Q: How does a binder grip a helical surface where greasy side chains lie among glutamines and charged groups? It has to cover the hydrocarbon without stranding polar atoms away from water. That is the problem posed to a 93-residue minibinder by UPF0147 protein PYRAB16980.

The target sequence is: MSDVEERINQIIQVLREQVVQDTAVPRNIRRAAEQAIEALMNKEKEPAVRAADAIAILEEISEDPNMPLHTRTIIWEVLGALEQIK

The starting binder is: SSNELQERALNIKRTHRNLVILLKLEVPGASDKTIEDFQNKNIDKSIKLLQKLMERYPPAETEEEAEKIAKKVLKENAEEFKEYIEAFKEFVQ

Structure prediction before any mutation:
Amino acid sequence: MSDVEERINQIIQVLREQVVQDTAVPRNIRRAAEQAIEALMNKEKEPAVRAADAIAILEEISEDPNMPLHTRTIIWEVLGALEQIK
Amino acid sequence: SSNELQERALNIKRTHRNLVILLKLEVPGASDKTIEDFQNKNIDKSIKLLQKLMERYPPAETEEEAEKIAKKVLKENAEEFKEYIEAFKEFVQ
């Protein structure tokens, strides 16, 4: 597995385990994380395009006032990791 | 290779538990929803304090451990947390 695919898989693991599966997280935020995962899994596109699509999805909900503090912080870490995929 | 992002995410969640327990010690009976609303209204300060806790204290893996750490934080860092705690007390009035 390439280094970039391994990094994408690590990001997917974080989104799935720490956001999607956390039922304390509001449904719209969990749905956005699922959509970001789907974008990241689309191997028909280049890694940078997959990352850019996931960034756009996550940035749309990044200002949600109902996002729990720990979830907001985790999504910021995820966005930072996605920005390193070029 | 290890997933460092996952380790940071887990650390964030566990340290956040310490901060939630700290607020509940200061205002017994405060609901999780009230704490969430307060933290979101005070997001910049909440993030700064979360980051300081992550730097200075181990992540708690259980609620019992989180309570011990929260009491230690209040004892050792009263001045740094003073304004945040007073704002929270006013928020729940």

What kind of evidence is there?

A: Every structure here is a computed model of the complex, and every outcome is a prediction rather than a measurement. Each round alters the template, meaning the best design so far.

Q: What comes of Gln6Asn + Val73Ala, in the binder's first and fourth helices?

A: Computed binding goes up, and this becomes the template. Asn6, a methylene shorter than glutamine, keeps the hydrogen bonds to target Glu17 and Gln18, while its packing shifts from target Val14 and Gln18 to Gln13 and Val14. Binder position 73 has no lasting contact either way, so Asn6 is the likelier contributor, though it is not tested alone.

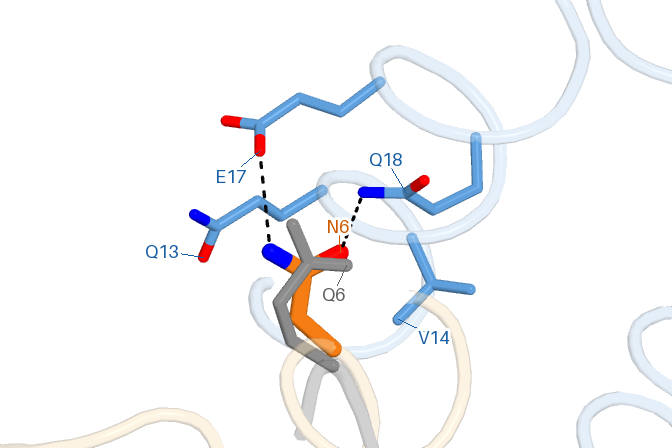
Gln6Asn, with the old side chain gray, the new one orange, and target Gln13, Val14, Glu17 and Gln18 blue. Dashes in these pictures mark polar contacts in a single prediction; the discussion ignores those that don't recur across predictions.

Q: And Ser1Ala + Ala9Leu, at the chain's tip and in the first helix?

A: That is a far poorer predicted binder, with no reliable placement on the target. Ser1 only grazes target Glu6, whereas Ala9 sits against target Gln18 and Ile74. Leucine may be too bulky for a space that suits a methyl group.

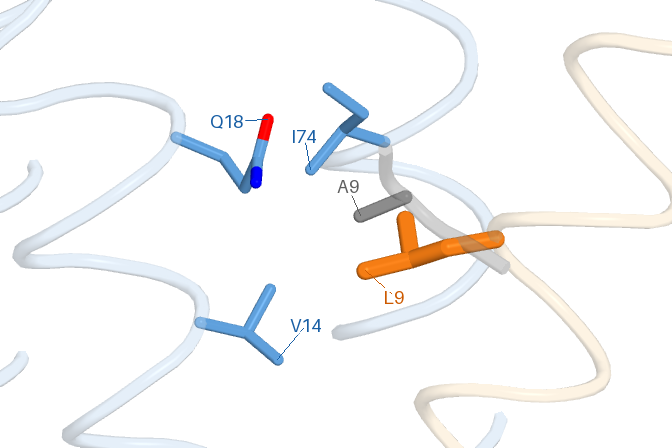
Ala9Leu beside target Val14, Gln18 and Ile74.

Q: What about Arg8Asn + Gln39Tyr, in the first and second helices?

A: The pair scores below the template. Arg8 forms a salt bridge with target Glu77, which the short, neutral asparagine hardly reaches. Tyr39 rests on target Leu69 as glutamine does, making the lost charge pairing the more plausible cause.

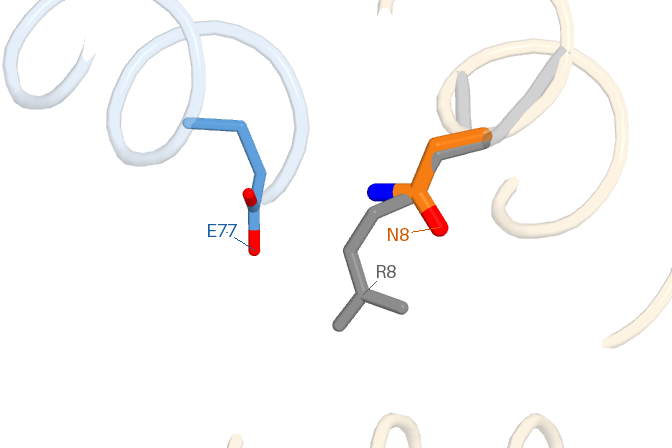
Arg8Asn near target Glu77.

Q: How does Ser2Tyr + Ala9His fare?

A: Computed binding drops sharply, and no dependable bound arrangement emerges. Ser2, in the opening loop, hydrogen-bonds to target Gln10 through its backbone, which tyrosine could do too. Suspicion falls on crowding at position 9, this time by a ring.

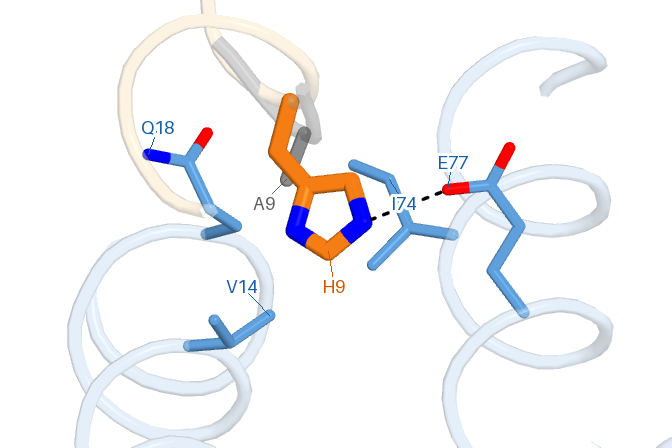
Ala9His with target Val14, Gln18, Ile74 and Glu77.

Q: What happens with Lys13Asn + Asn40Glu, in the first and second helices?

A: They are predicted to weaken binding greatly. Lys13 lays its hydrocarbon stem along target His70 and Ile74, hydrogen-bonds to the side chain and backbone of Gln18, and pairs its charge with Asp22. Asn13 retains only hydrogen bonding to the Gln18 side chain. Glu40 gains a salt bridge to target Arg72 but, lacking asparagine's donor group, gives up the bonds to the backbone of target Pro65 and Met67. Either replacement could be costly.

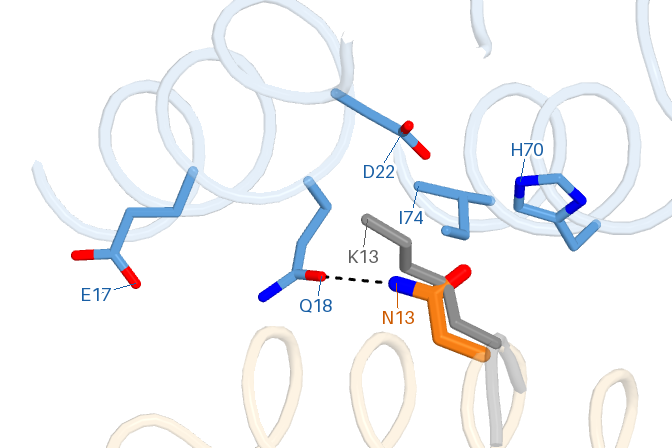
Lys13Asn among target Glu17, Gln18, Asp22, His70 and Ile74.

Q: And Gln39Lys + Ser46Lys, in the second and third helices?

A: This variant scores far below the template and cannot be placed with confidence. Both original residues lie against target Leu69. Long, charged side chains may fit badly around that hydrophobic residue, but their separate effects are unknown.

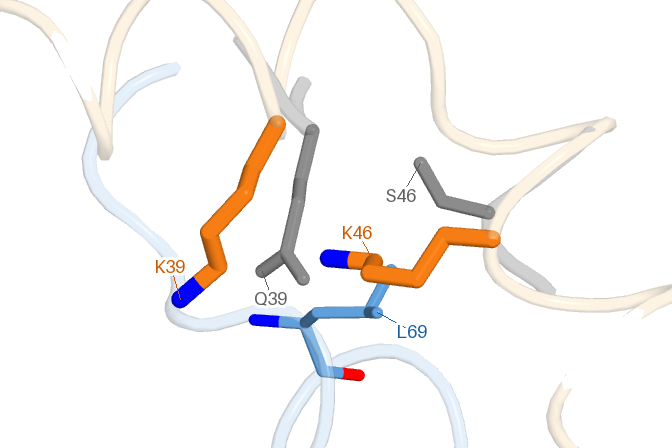
Gln39Lys + Ser46Lys near target Leu69, with the variant overlaid on the earlier design's pose.

Q: What does Leu10Gln + Leu50Ser do, in the first and third helices?

A: Computed binding goes down. Leu10 leans on target Gln18 and Leu50 on target Thr73; the new glutamine only brushes its partner, and the serine has no stable contact. Both replacements trade nonpolar packing for polarity, which may account for the decline.

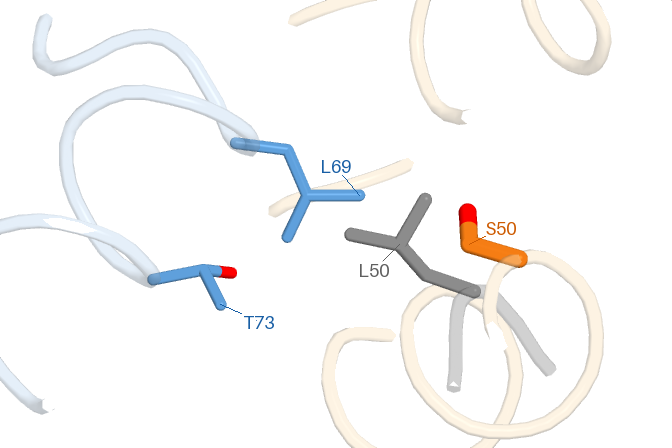
Leu50Ser opposite target Leu69 and Thr73.

Q: What if the pair is Leu10Gln + Lys13Gln?

A: It is a much poorer predicted binder. Position 10 again skims target Gln18. Binder Gln13 still touches target His70 but loses Gln18, Asp22 and Ile74, and binder Asn3 and Asn6 shed some contacts too. Since Leu10Gln also appears in the milder previous round, losing Lys13 probably does much of the damage.

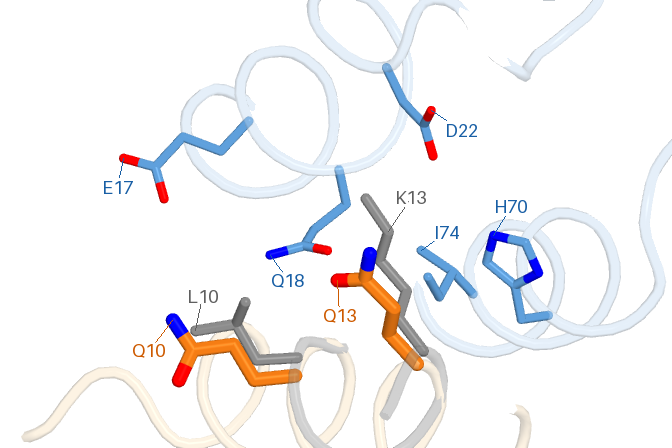
Leu10Gln + Lys13Gln with target Gln18, Asp22, His70 and Ile74.

Q: How about Leu5Ile + Glu36Gln, in the first and second helices?

A: That is predicted to weaken binding. Leu5 spans target Ile11 and Val14, while isoleucine, branching nearer the backbone, reaches only Val14. Gln36 gains packing against target Pro68 and a hydrogen bond to the backbone of Asn66, and binder His16 gains one to target His70. The reduced hydrophobic coverage may outweigh these additions.

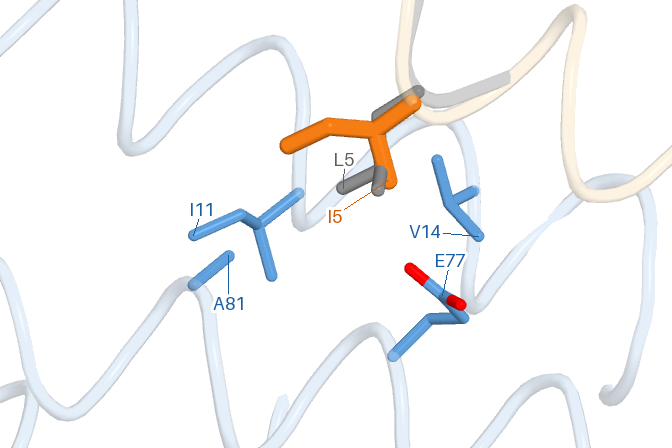
Leu5Ile beside target Ile11, Val14, Glu77 and Ala81.

Q: And Ala9Val + Ala87Lys, the latter in the fourth helix?

A: It scores below the template. Val9 adds target Val14 to alanine's contacts, yet binder Asn3 loses its hold on target Gln10 and its hydrogen bond to target Gln13. Position 87 stays off the interface. Even modest bulk at position 9 may lever the binder's N-terminal end away.

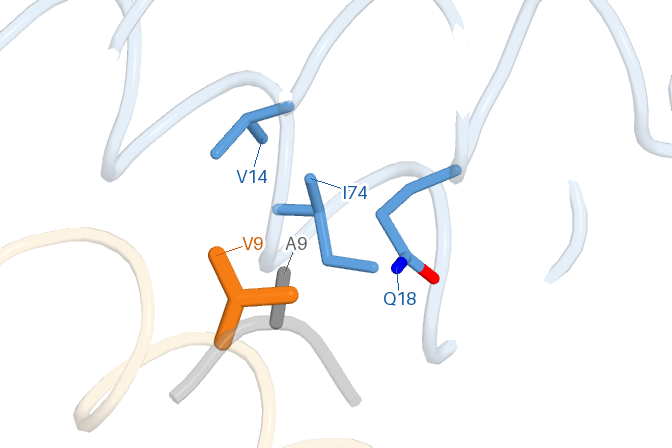
Ala9Val with target Val14, Gln18 and Ile74.

Q: What is the result of Leu10Phe + Lys13Glu?

A: Computed binding falls steeply. Phe10 scarcely meets target Gln18, and Glu13 keeps only target His70. The charge reversal removes the salt bridge to target Asp22 and may introduce repulsion. New hydrogen bonds from binder His16 and Asn40 to target His70 and Arg72 apparently cannot compensate.

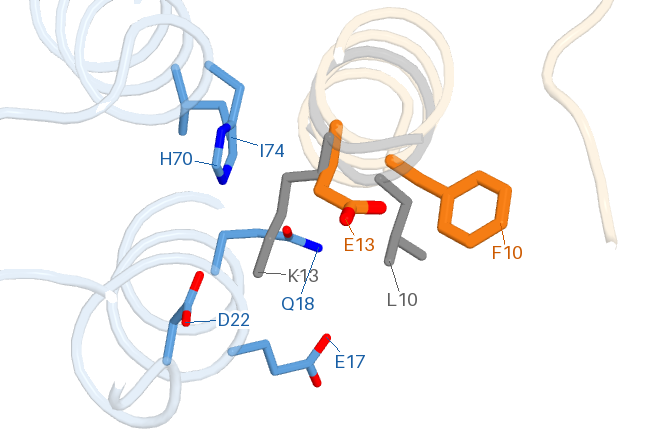
Leu10Phe + Lys13Glu near target Gln18, Asp22, His70 and Ile74.

Q: What about Leu10Lys + Ala60Gly, the latter in a loop?

A: This is a better predicted binder, and both replacements enter the template. The contacts do not explain it: Lys10 only grazes target Gln18, where leucine packs, and position 60 has no steady contact before or after.

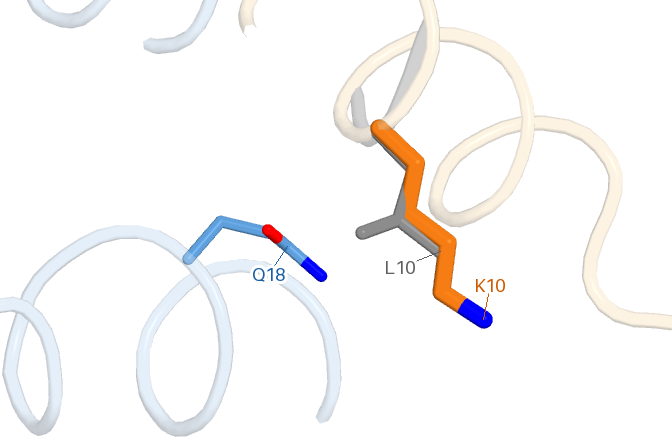
Leu10Lys beside target Gln18.

Q: How does Asn40Lys + Ile43Asp do, in the second and third helices?

A: Computed binding goes down. Lys40 touches target Asn66 but loses asparagine's hydrogen bond to the backbone of target Pro65. Asp43 exchanges isoleucine's packing against target Arg72 for a salt bridge. Charged groups are costly to strip of water, so that bridge may not repay what is lost.

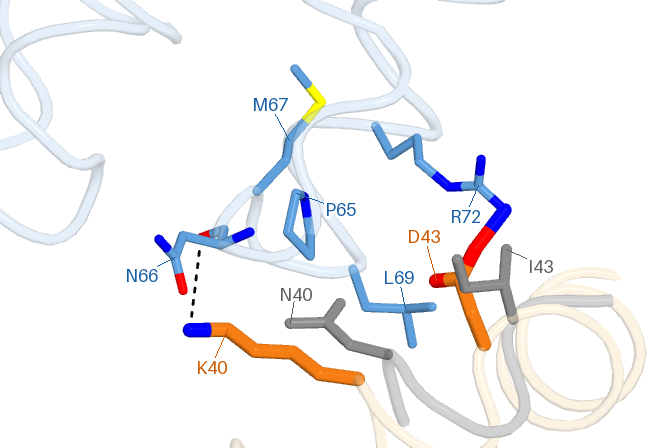
Asn40Lys + Ile43Asp with target Pro65, Asn66, Met67, Leu69 and Arg72.

Q: And Ile47Ala + Ala87Lys, in the third and fourth helices?

A: The pair is predicted to strengthen binding and joins the template. Ile47 contacts target Leu69 and Trp76; alanine keeps only Trp76. Meanwhile, binder His16 gains a hydrogen bond to target His70, and Asn40 bonds to target Arg72 and the backbone of Met67. A smaller residue may let the helices settle closer. Lys87 has no lasting contact, though an indirect contribution remains possible.

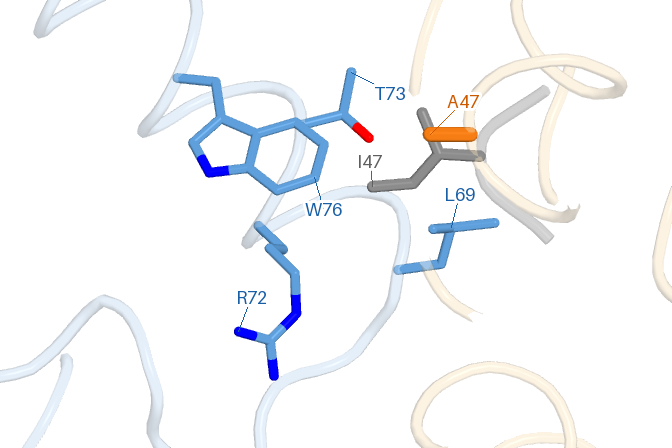
Ile47Ala facing target Leu69, Arg72, Thr73 and Trp76.

Q: What follows from Glu36Arg + Leu50Gln?

A: The result is a poorer predicted binder. Glu36 barely reaches the target loop from Asn66 to Pro68, whereas arginine lies along it and hydrogen-bonds to the Asn66 backbone. Gln50 keeps target Leu69 but replaces packing against Thr73 with a hydrogen bond. The contacts alone do not explain the decline; partly burying an amide in leucine's place is one possible cost.

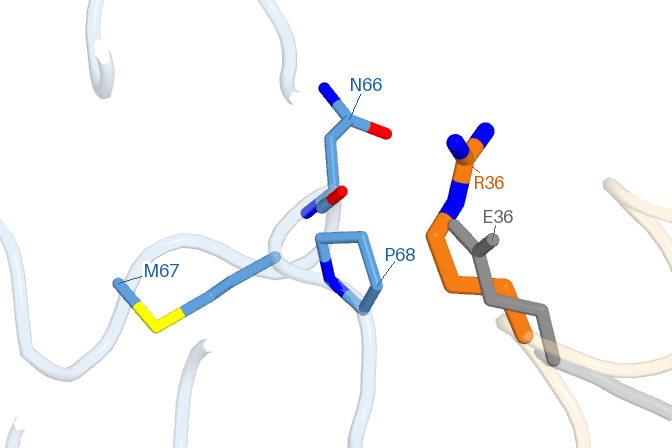
Glu36Arg beside target Asn66, Met67 and Pro68.

Q: What about Asn6Leu + Leu50Phe?

A: It scores far below the template. Leu6 packs against target Gln13, Val14 and Gln18 but cannot supply asparagine's hydrogen bonds to Glu17 and Gln18. Phe50 keeps leucine's partners. Binder Leu5 picks up target Glu77, while His16 and Asn40 lose their recently gained bonds. Unsatisfied polar groups and displacement by the larger ring could both contribute.

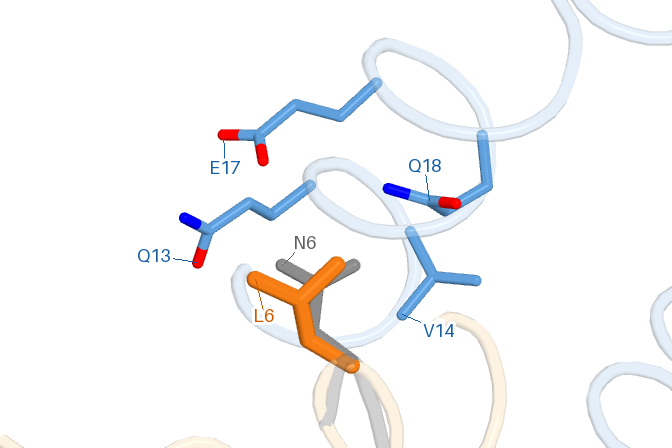
Asn6Leu among target Gln13, Val14, Glu17 and Gln18.

Q: How does Asn3Glu + Glu36Val compare?

A: Computed binding is essentially unchanged, so the template stays. In the opening loop, Glu3 gives up asparagine's contacts with target Gln10 and Gln13, and binder Lys13 loses its bond to the target Gln18 backbone. Val36 gains packing against target Asn66 and Pro68. These effects may cancel, or each may matter little.

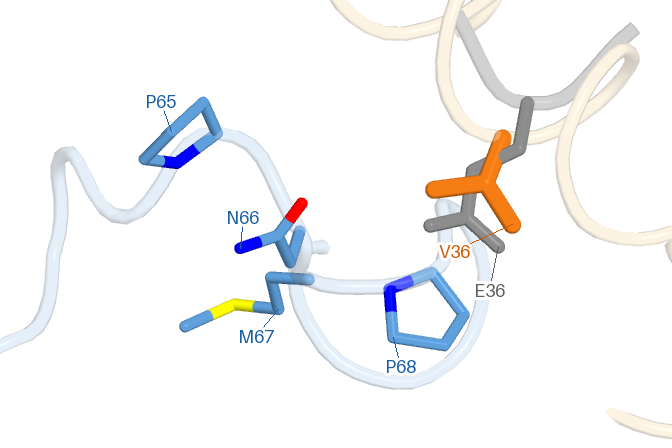
Glu36Val near target Pro65, Asn66, Met67 and Pro68.

Q: Which design is best overall?

A: It carries Gln6Asn + Leu10Lys + Ile47Ala + Ala60Gly + Val73Ala + Ala87Lys. It is a far better predicted binder than the start, with a confidently modelled interface.

Its sequence is: SSNELNERAKNIKRTHRNLVILLKLEVPGASDKTIEDFQNKNIDKSAKLLQKLMERYPPGETEEEAEKIAKKALKENAEEFKEYIEKFKEFVQ

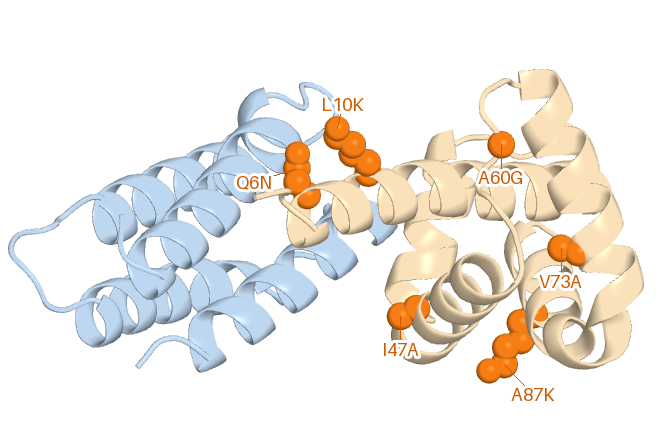
The whole final complex, with the target pale blue, the binder pale orange and side chains that differ from the start as orange spheres.

Q: So what does this target want from a binder?

A: Because replacements come in pairs, single-position lessons are inferences. On the binder's first helix, the predictions favor leucine at 5 over target Ile11 and Val14, a short amide at 6 for Glu17 and Gln18, and alanine at 9 against Gln18 and Ile74. They also favor long, positive side chains at 8 and 13, paired with target Glu77 and Asp22. Binder Ile12 and His16 cover the area around target His70, though neither is varied.

On the second and third helices, they favor Asn40 bonding to the target's loop backbone, nonpolar Ile43 and Leu50, and small residues at 46 and 47 against target Leu69 and Trp76.

They disfavor added bulk at 9, removing the positive charge at 8 or 13, lysines around target Leu69, and polar residues at 50. An extra salt bridge or hydrogen bond does not reliably improve predicted binding when existing packing or backbone bonds are lost along with it.